# Nanobody substitutions against a SurA-like protein

The target is a SurA-like protein from Thermomonospora.

Target sequence: MFRTAVKTALAAGAAALALTACQPMKMGAAVIIGDERITTASLDRDVRDWSEQFRASPEANMKRTGSNAPQQQRLPMDAVSDSEMRDALTRIVRIRVSDQVAREEKINVVPSQIDQLIAGLGGPREAESTTLALGLPTRYTRDVYRDLLIQQTLLRRHGHDGVPGSPAANQAQLRAVAVYTDAARRLSVKINPRYGSFDARQLMVGPAEYRLSRGETGTGRPPGNVGG

Starting nanobody, numbered sequentially along its chain: QVQLVEYGGGSVQAGGYLRLSCVASGSDKEPFGVGWYRQAPGKERELVASITVSNDKNYADSVKGRFTISRDNAKNTVYLQMNSLKPEDTAVYYCAAEGIFELFSDYWGQGTQVTVSS

A model of the two together, with the target as the first chain:
Amino acid sequence: MFRTAVKTALAAGAAALALTACQPMKMGAAVIIGDERITTASLDRDVRDWSEQFRASPEANMKRTGSNAPQQQRLPMDAVSDSEMRDALTRIVRIRVSDQVAREEKINVVPSQIDQLIAGLGGPREAESTTLALGLPTRYTRDVYRDLLIQQTLLRRHGHDGVPGSPAANQAQLRAVAVYTDAARRLSVKINPRYGSFDARQLMVGPAEYRLSRGETGTGRPPGNVGG
Amino acid sequence: QVQLVEYGGGSVQAGGYLRLSCVASGSDKEPFGVGWYRQAPGKERELVASITVSNDKNYADSVKGRFTISRDNAKNTVYLQMNSLKPEDTAVYYCAAEGIFELFSDYWGQGTQVTVSS
């Protein structure tokens, strides 16, 4: 039948297009941040390195857990939890968002400023312990402190007076949060759903919501009879 | 994750001295600066003294020459030395710091009472 041959050709063409639309490159990514891909394999290596380094650091354990006891810190090398993967992703995304903010706002962080900040906050060993406490391996230490310097620079530009809790500081913080959230939206951060979802307002990777444990949506705000 | 605790409050006679300590713990210790505030009964909270990450120091006019702020980074502690205390210095004293990695969050201690008697 002459029409059967035409339908067969169209079906083959449609199947090829469907297979092309499911390219494995996107399935292998942990996160896409603008044009940058961080692979699942790279994230796995980062968190495994973190686990090893964290286990060997009583100081980092104290910072992260409030105890130097090795209980939770003794994760098997192959038993990294989803929570630790999300923590690492959150920090990596925040570092990349800060770098985008620096580009857009023309903030230039000089390497000696990172050195001065680290020295002022207790030195390189302290900075590495802080990095581990945040859930990243120590090779991220300078990236973590570059992120901090970008935040500080942006705050000063928005009128932060160096005084925590002052009206000027509070106003600068509100403006800086808006700059960060806008930069995150322009980057179009896409998290592999295996890890959860990205909240661009809080700049964090949260877990997927499950219907069986619905308790997180409480009132969230006092009743309307709260005076003022 | 940052926790701030104030120490060194108490009762003292006018003309006396006290030293307050603000001890920080956690991963976000001193992102920009640390400040001391006070709140007397029926009054608004006011800044007393502040110190930046760069060691720039500022004081309220009412305490200049009497109070000194300092920092010991090795101990994660900021001090407020209060000399020549007056009854008007009676208040709850709070320390505040900013969060490093919580996107501009503020941290406050629970406060310590200072009482200066005539």

All structures and outcomes here are computed predictions, not measurements of binding.

## CDR3 and the target's helices

What does E98Y/F101I do to the starting design? In the binder's CDR3, E98 hydrogen-bonds to target H160 and Q173, while F101 rests against target L134 and V144 and makes backbone hydrogen bonds to R91 and R94.

Result: The mutant is a poorer predicted binder, so the start remains the incumbent, the best design so far. The pose shifts, Y98 packs without the glutamate's hydrogen bonds, and I101 trades target V144 for L148 and loses the R94 bond. Either substitution could be responsible.

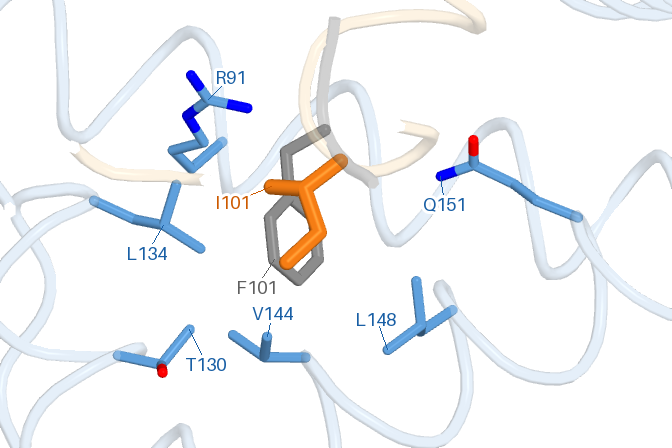
F101I near target R91, L134, V144 and L148, with the old side chain gray, the new one orange and target residues blue. The close-ups each come from a single predicted structure, whose polar contacts are dashed; the description keeps to bonds found in a majority of the models.

What happens with L103F alone? This CDR3 leucine lies against target L203.

Result: A better predicted binder emerges and becomes the incumbent. F103 keeps target L203 and adds V177, Y180 and Q202. The broader ring probably covers a largely hydrophobic patch that leucine only partly reaches.

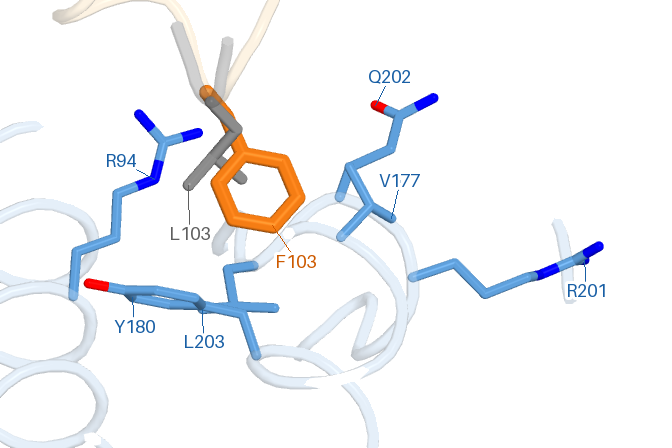
L103F with target V177, Y180, Q202 and L203.

How does E30Y/F104D compare? Binder E30, in CDR1, sits near the like-charged target E126. F104, in CDR3, nestles among the target's helical residues Q151, L155, Q173, A176, V177 and Y180.

Result: This is a much poorer predicted binder. Y30 hydrogen-bonds to target E126, but D104 only grazes Q173 and V177, and the pose shifts. Putting a short, charged side chain in a mostly nonpolar pocket is the likely cost, though the pairing prevents proof.

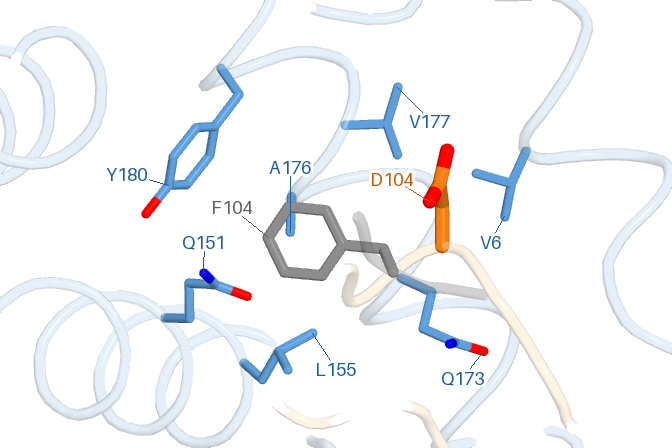
F104D among target Q151, L155, Q173, V177 and Y180.

And V34I/F104Q? Binder V34, in CDR1, just brushes target P164, while F104 occupies the pocket around target L155 and Y180.

Result: The mutant is a far poorer predicted binder, with no reliable placement on the target. Glutamine is uncharged but probably still a poor substitute for the ring. V34I may also contribute.

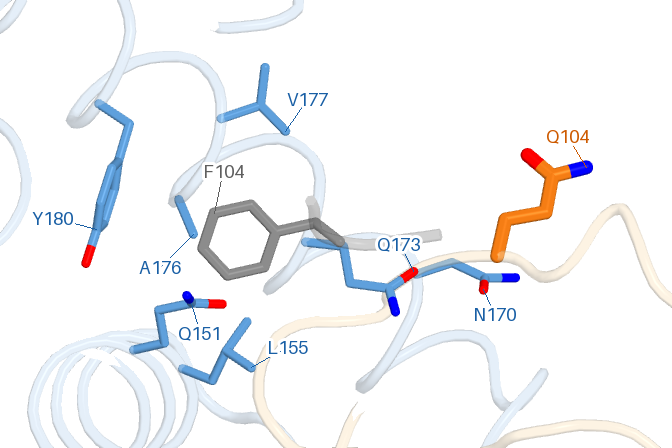
F104Q laid onto the incumbent's pose, near target L155, Q173, V177 and Y180.

What about G26D/F103I? Binder G26, in CDR1, has only a glancing contact with target K63, and F103 lies against target V177, Y180, Q202 and L203.

Result: Predicted binding is much poorer, and no convincing binding mode appears. Branched isoleucine may cover the patch less well than phenylalanine, or replacing glycine may strain CDR1.

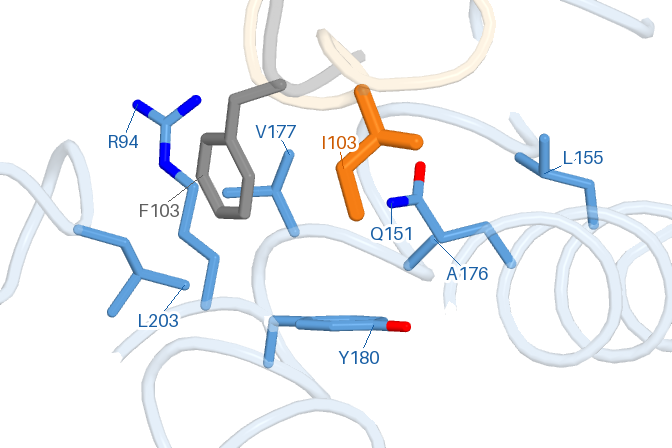
F103I near target V177, Y180 and L203.

## Around CDR1 and the target's G162–P164 loop

How does F32S/G35Q fare? In the binder's CDR1, F32 leans on target L121 and G35 scarcely reaches target P164.

Result: It is a much poorer predicted binder whose position on the target is uncertain. Serine gives up a hydrophobic surface and glutamine adds bulk where there was no side chain, so either could do the damage.

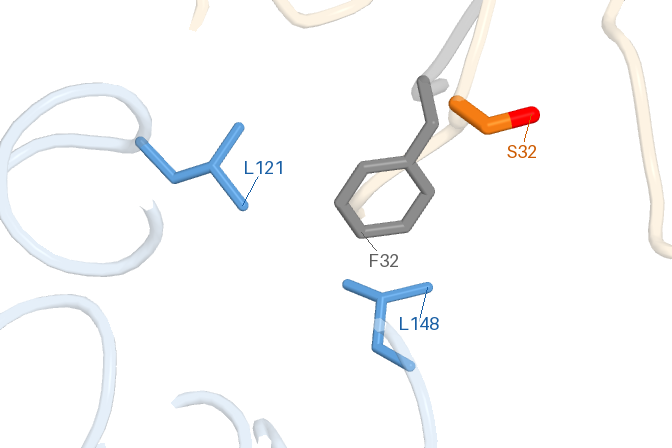
F32S laid onto the incumbent's pose, beside target L121 and L148.

What does G33S do by itself? This CDR1 glycine makes only faint contact with target P164.

Result: The mutant is about as good a predicted binder as the incumbent, which stays. S33 packs against target P164, while the pose shifts and binder F101 loses target T130. A small side chain seems to fit without a net benefit.

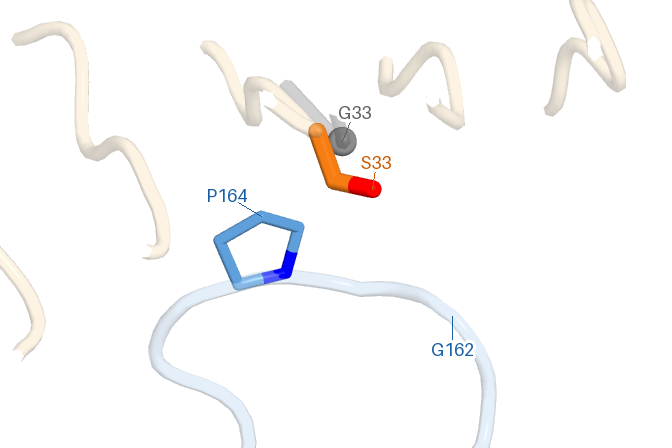
G33S beside target G162 and P164.

What comes of T52I/F104K? Binder T52, in CDR2, sits against target G162, and F104 fills its pocket between target helices.

Result: A far poorer predicted binder results, lacking any dependable pose. Burying lysine's charge near target L155 and V177 is probably costly, in keeping with the other polar replacements of F104. The share of T52I is unknown.

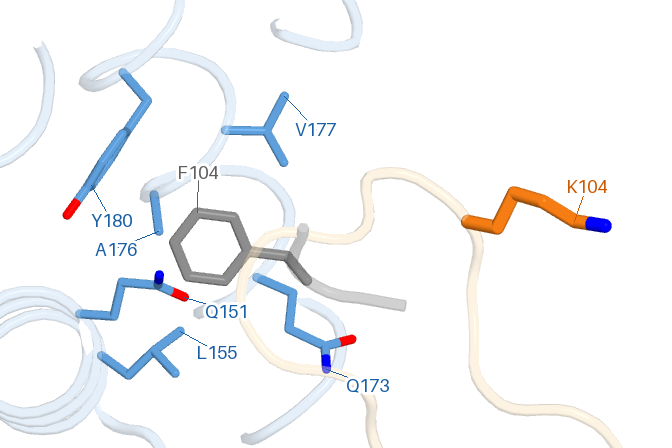
F104K laid onto the incumbent's pose, among target L155, A176, V177 and Y180.

How does G33Q/A97L turn out? Binder G33 and A97, the latter at the base of CDR3, both lightly touch target P164.

Result: This mutant is a much poorer predicted binder and cannot be placed with confidence. Both side chains grow beside the same target loop, so crowding is plausible.

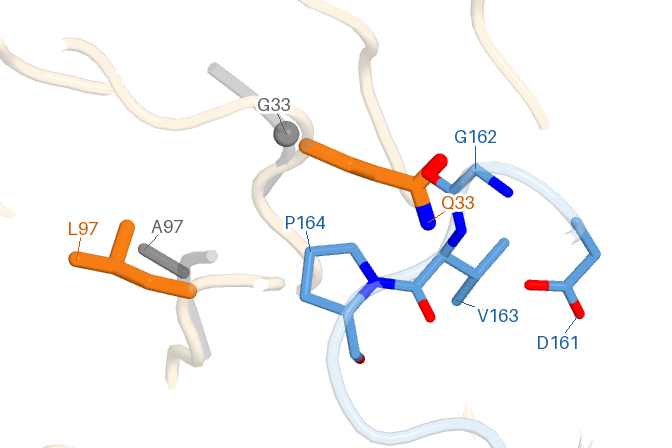
G33Q/A97L laid onto the incumbent's pose, beside target D161 through P164.

What about P31I/G33N? In CDR1, binder P31 has no consistent contact with the target, and G33 skims target P164.

Result: The mutant is a better predicted binder, and both substitutions are carried forward. N33 packs against target G162 and P164, and binder E30 gains target T130, although binder Y37 and E98 lose hydrogen bonds to target S166 and Q173. Asparagine may fit the loop more fully than serine. I31 still has no steady contact, but removing proline could reshape CDR1, so neither substitution earns sole credit.

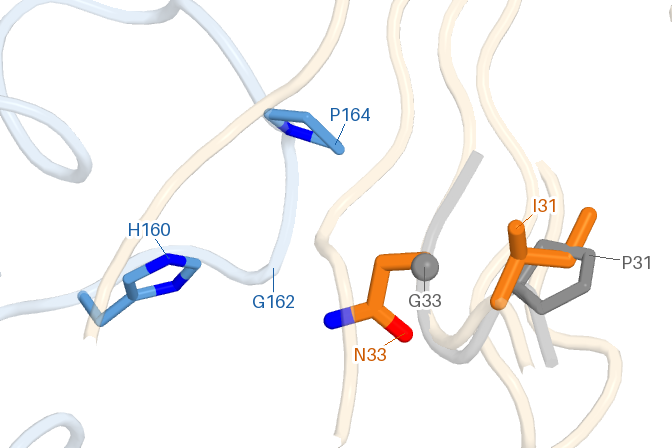
P31I/G33N near target H160, G162 and P164.

## CDR3 and the flanking contacts

What is the effect of F101Y/F104W? Binder F101 contacts target T130, L134, V144, Y145 and L148, while F104 contacts target Q151, L155, A176, V177 and Y180.

Result: The prediction is for a poorer binder. In a shifted pose, Y101 keeps target L134 and V144 but loses T130, Y145 and L148. W104 retains only target V177, reaching instead to L203 and P223, while binder F103 loses Q202 and L203. The larger rings seem to fit less well, with tryptophan perhaps displacing its neighbor.

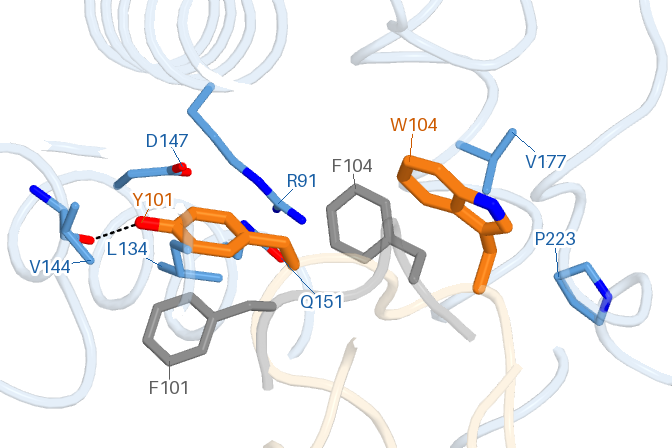
F101Y/F104W with target L134, V144, D147, V177 and P223.

How does K29D/S50R compare? Binder K29, in CDR1, packs against target K63 and hydrogen-bonds to the backbone of M62 and K63. S50, in CDR2, touches target V163.

Result: It makes a much poorer predicted binder. D29 has no lasting target contact, R50 still meets target V163, and binder F103 loses Q202. Aspartate cannot donate lysine's hydrogen bonds, which may matter, but the bulky arginine could also be at fault.

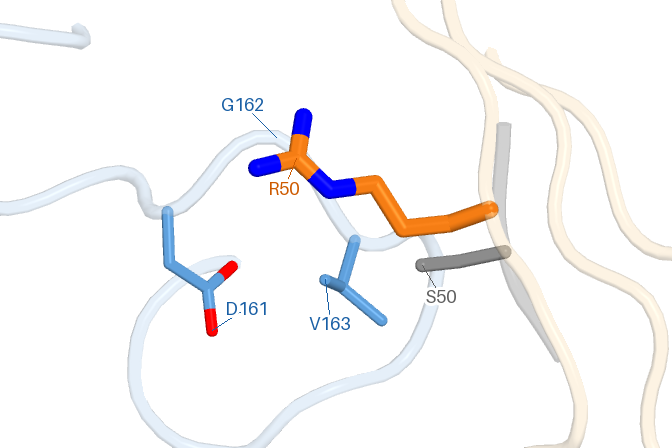
S50R beside target D161, G162 and V163.

What does A97L do alone? The binder's alanine only brushes target P164.

Result: The mutant is a far poorer predicted binder, again with no trustworthy pose. Leucine may crowd the target loop or disturb the base of CDR3. Since it is this harmful alone, the earlier G33Q/A97L mutant says little about glutamine at 33.

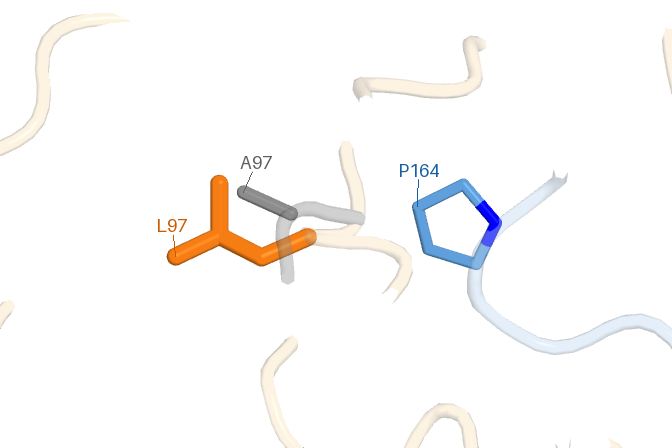
A97L laid onto the incumbent's pose, next to target P164.

And G35T/F101Y? Binder G35 grazes target P164, and F101 sits in the patch around target L134, V144 and L148.

Result: This one is a poorer predicted binder. T35 packs against target V163. Y101 gains hydrogen bonds involving target R94 and the V144 backbone, but again loses T130, Y145 and L148. The repetition suggests that a hydroxyl pulls the ring out of its best packing, although F101Y is never tested alone.

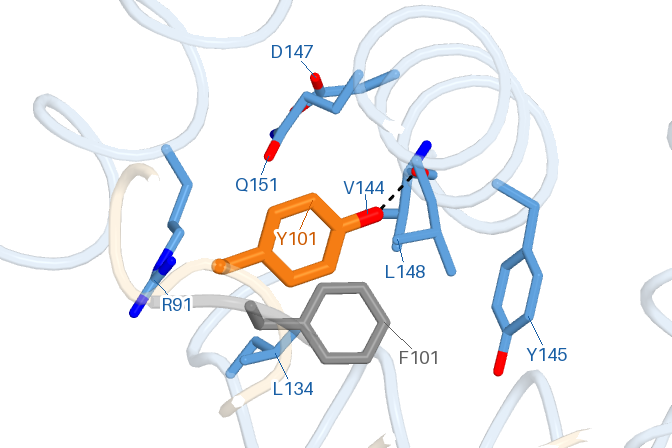
F101Y among target R91, L134, V144, Y145, D147 and L148.

What happens with S105Y? This CDR3 serine makes slight contact with target Q173.

Result: A poorer predicted binder comes out. Y105 merely skims target Q173 and R221. The pose shifts, and although binder Y37 regains its bond to target S166, binder F103 loses V177 and Q202 and binder E30 loses T130. The ring apparently adds little while unsettling other contacts.

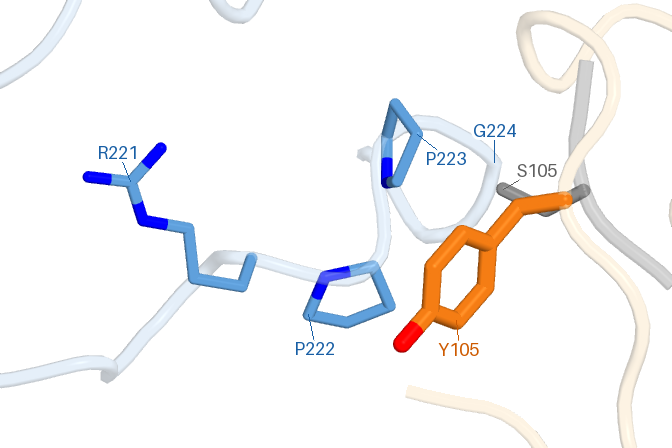
S105Y near target R221, P222 and P223.

How does K29R/E98D fare? Binder K29 hydrogen-bonds to the backbone of target M62 and K63, and in the incumbent E98 hydrogen-bonds to target Q152.

Result: The mutant is a better predicted binder and takes over as incumbent. R29 packs against target K63 without lysine's hydrogen bonds, and D98 only lightly touches target H160 and P164. Elsewhere, binder S27 gains a backbone-to-backbone bond with target K63, and binder Y37 regains its bond to S166. The substituted residues' own contacts do not explain the gain, which may come from small adjustments around them.

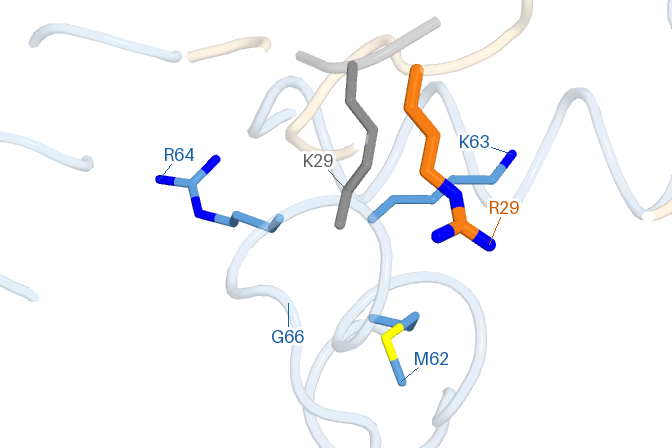
K29R beside target M62, K63 and R64.

## The whole interface

The best design carries K29R/P31I/G33N/E98D/L103F. It is a much better predicted binder than the start, with moderate confidence in the modelled interface.

Final sequence: QVQLVEYGGGSVQAGGYLRLSCVASGSDREIFNVGWYRQAPGKERELVASITVSNDKNYADSVKGRFTISRDNAKNTVYLQMNSLKPEDTAVYYCAADGIFEFFSDYWGQGTQVTVSS

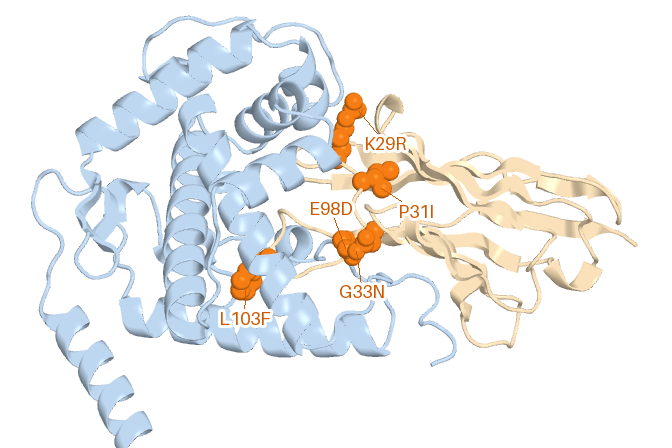
The final complex, with the target pale blue, the binder pale orange and side chains that differ from the start as orange spheres.

The predictions favor phenylalanines in CDR3: binder F101 against target L134, V144 and L148, F103 against V177, Y180 and L203, and F104 among L155, A176, V177 and Y180. The evidence is cleanest at 103, where the ring beats leucine as a single substitution. Every mutant replacing F101 or F104 fares worse, though each also carries another change.

Beside the target's G162–P164 loop, the predictions favor modest side chains: asparagine at binder 33, alongside isoleucine at 31, and alanine at 97. Aspartate at 98 does well together with arginine at 29, whose long side chain lies against target K63. The best design also retains binder E30 paired with target K63, F32 against L121, L47 against V163, and the hydrogen bonds from Y37 and D106 to the target's loop backbone.

The predictions argue against leucine at binder 97 and tyrosine at 105 and, less directly, against tyrosine at 101 and polar, charged or oversized side chains at 104.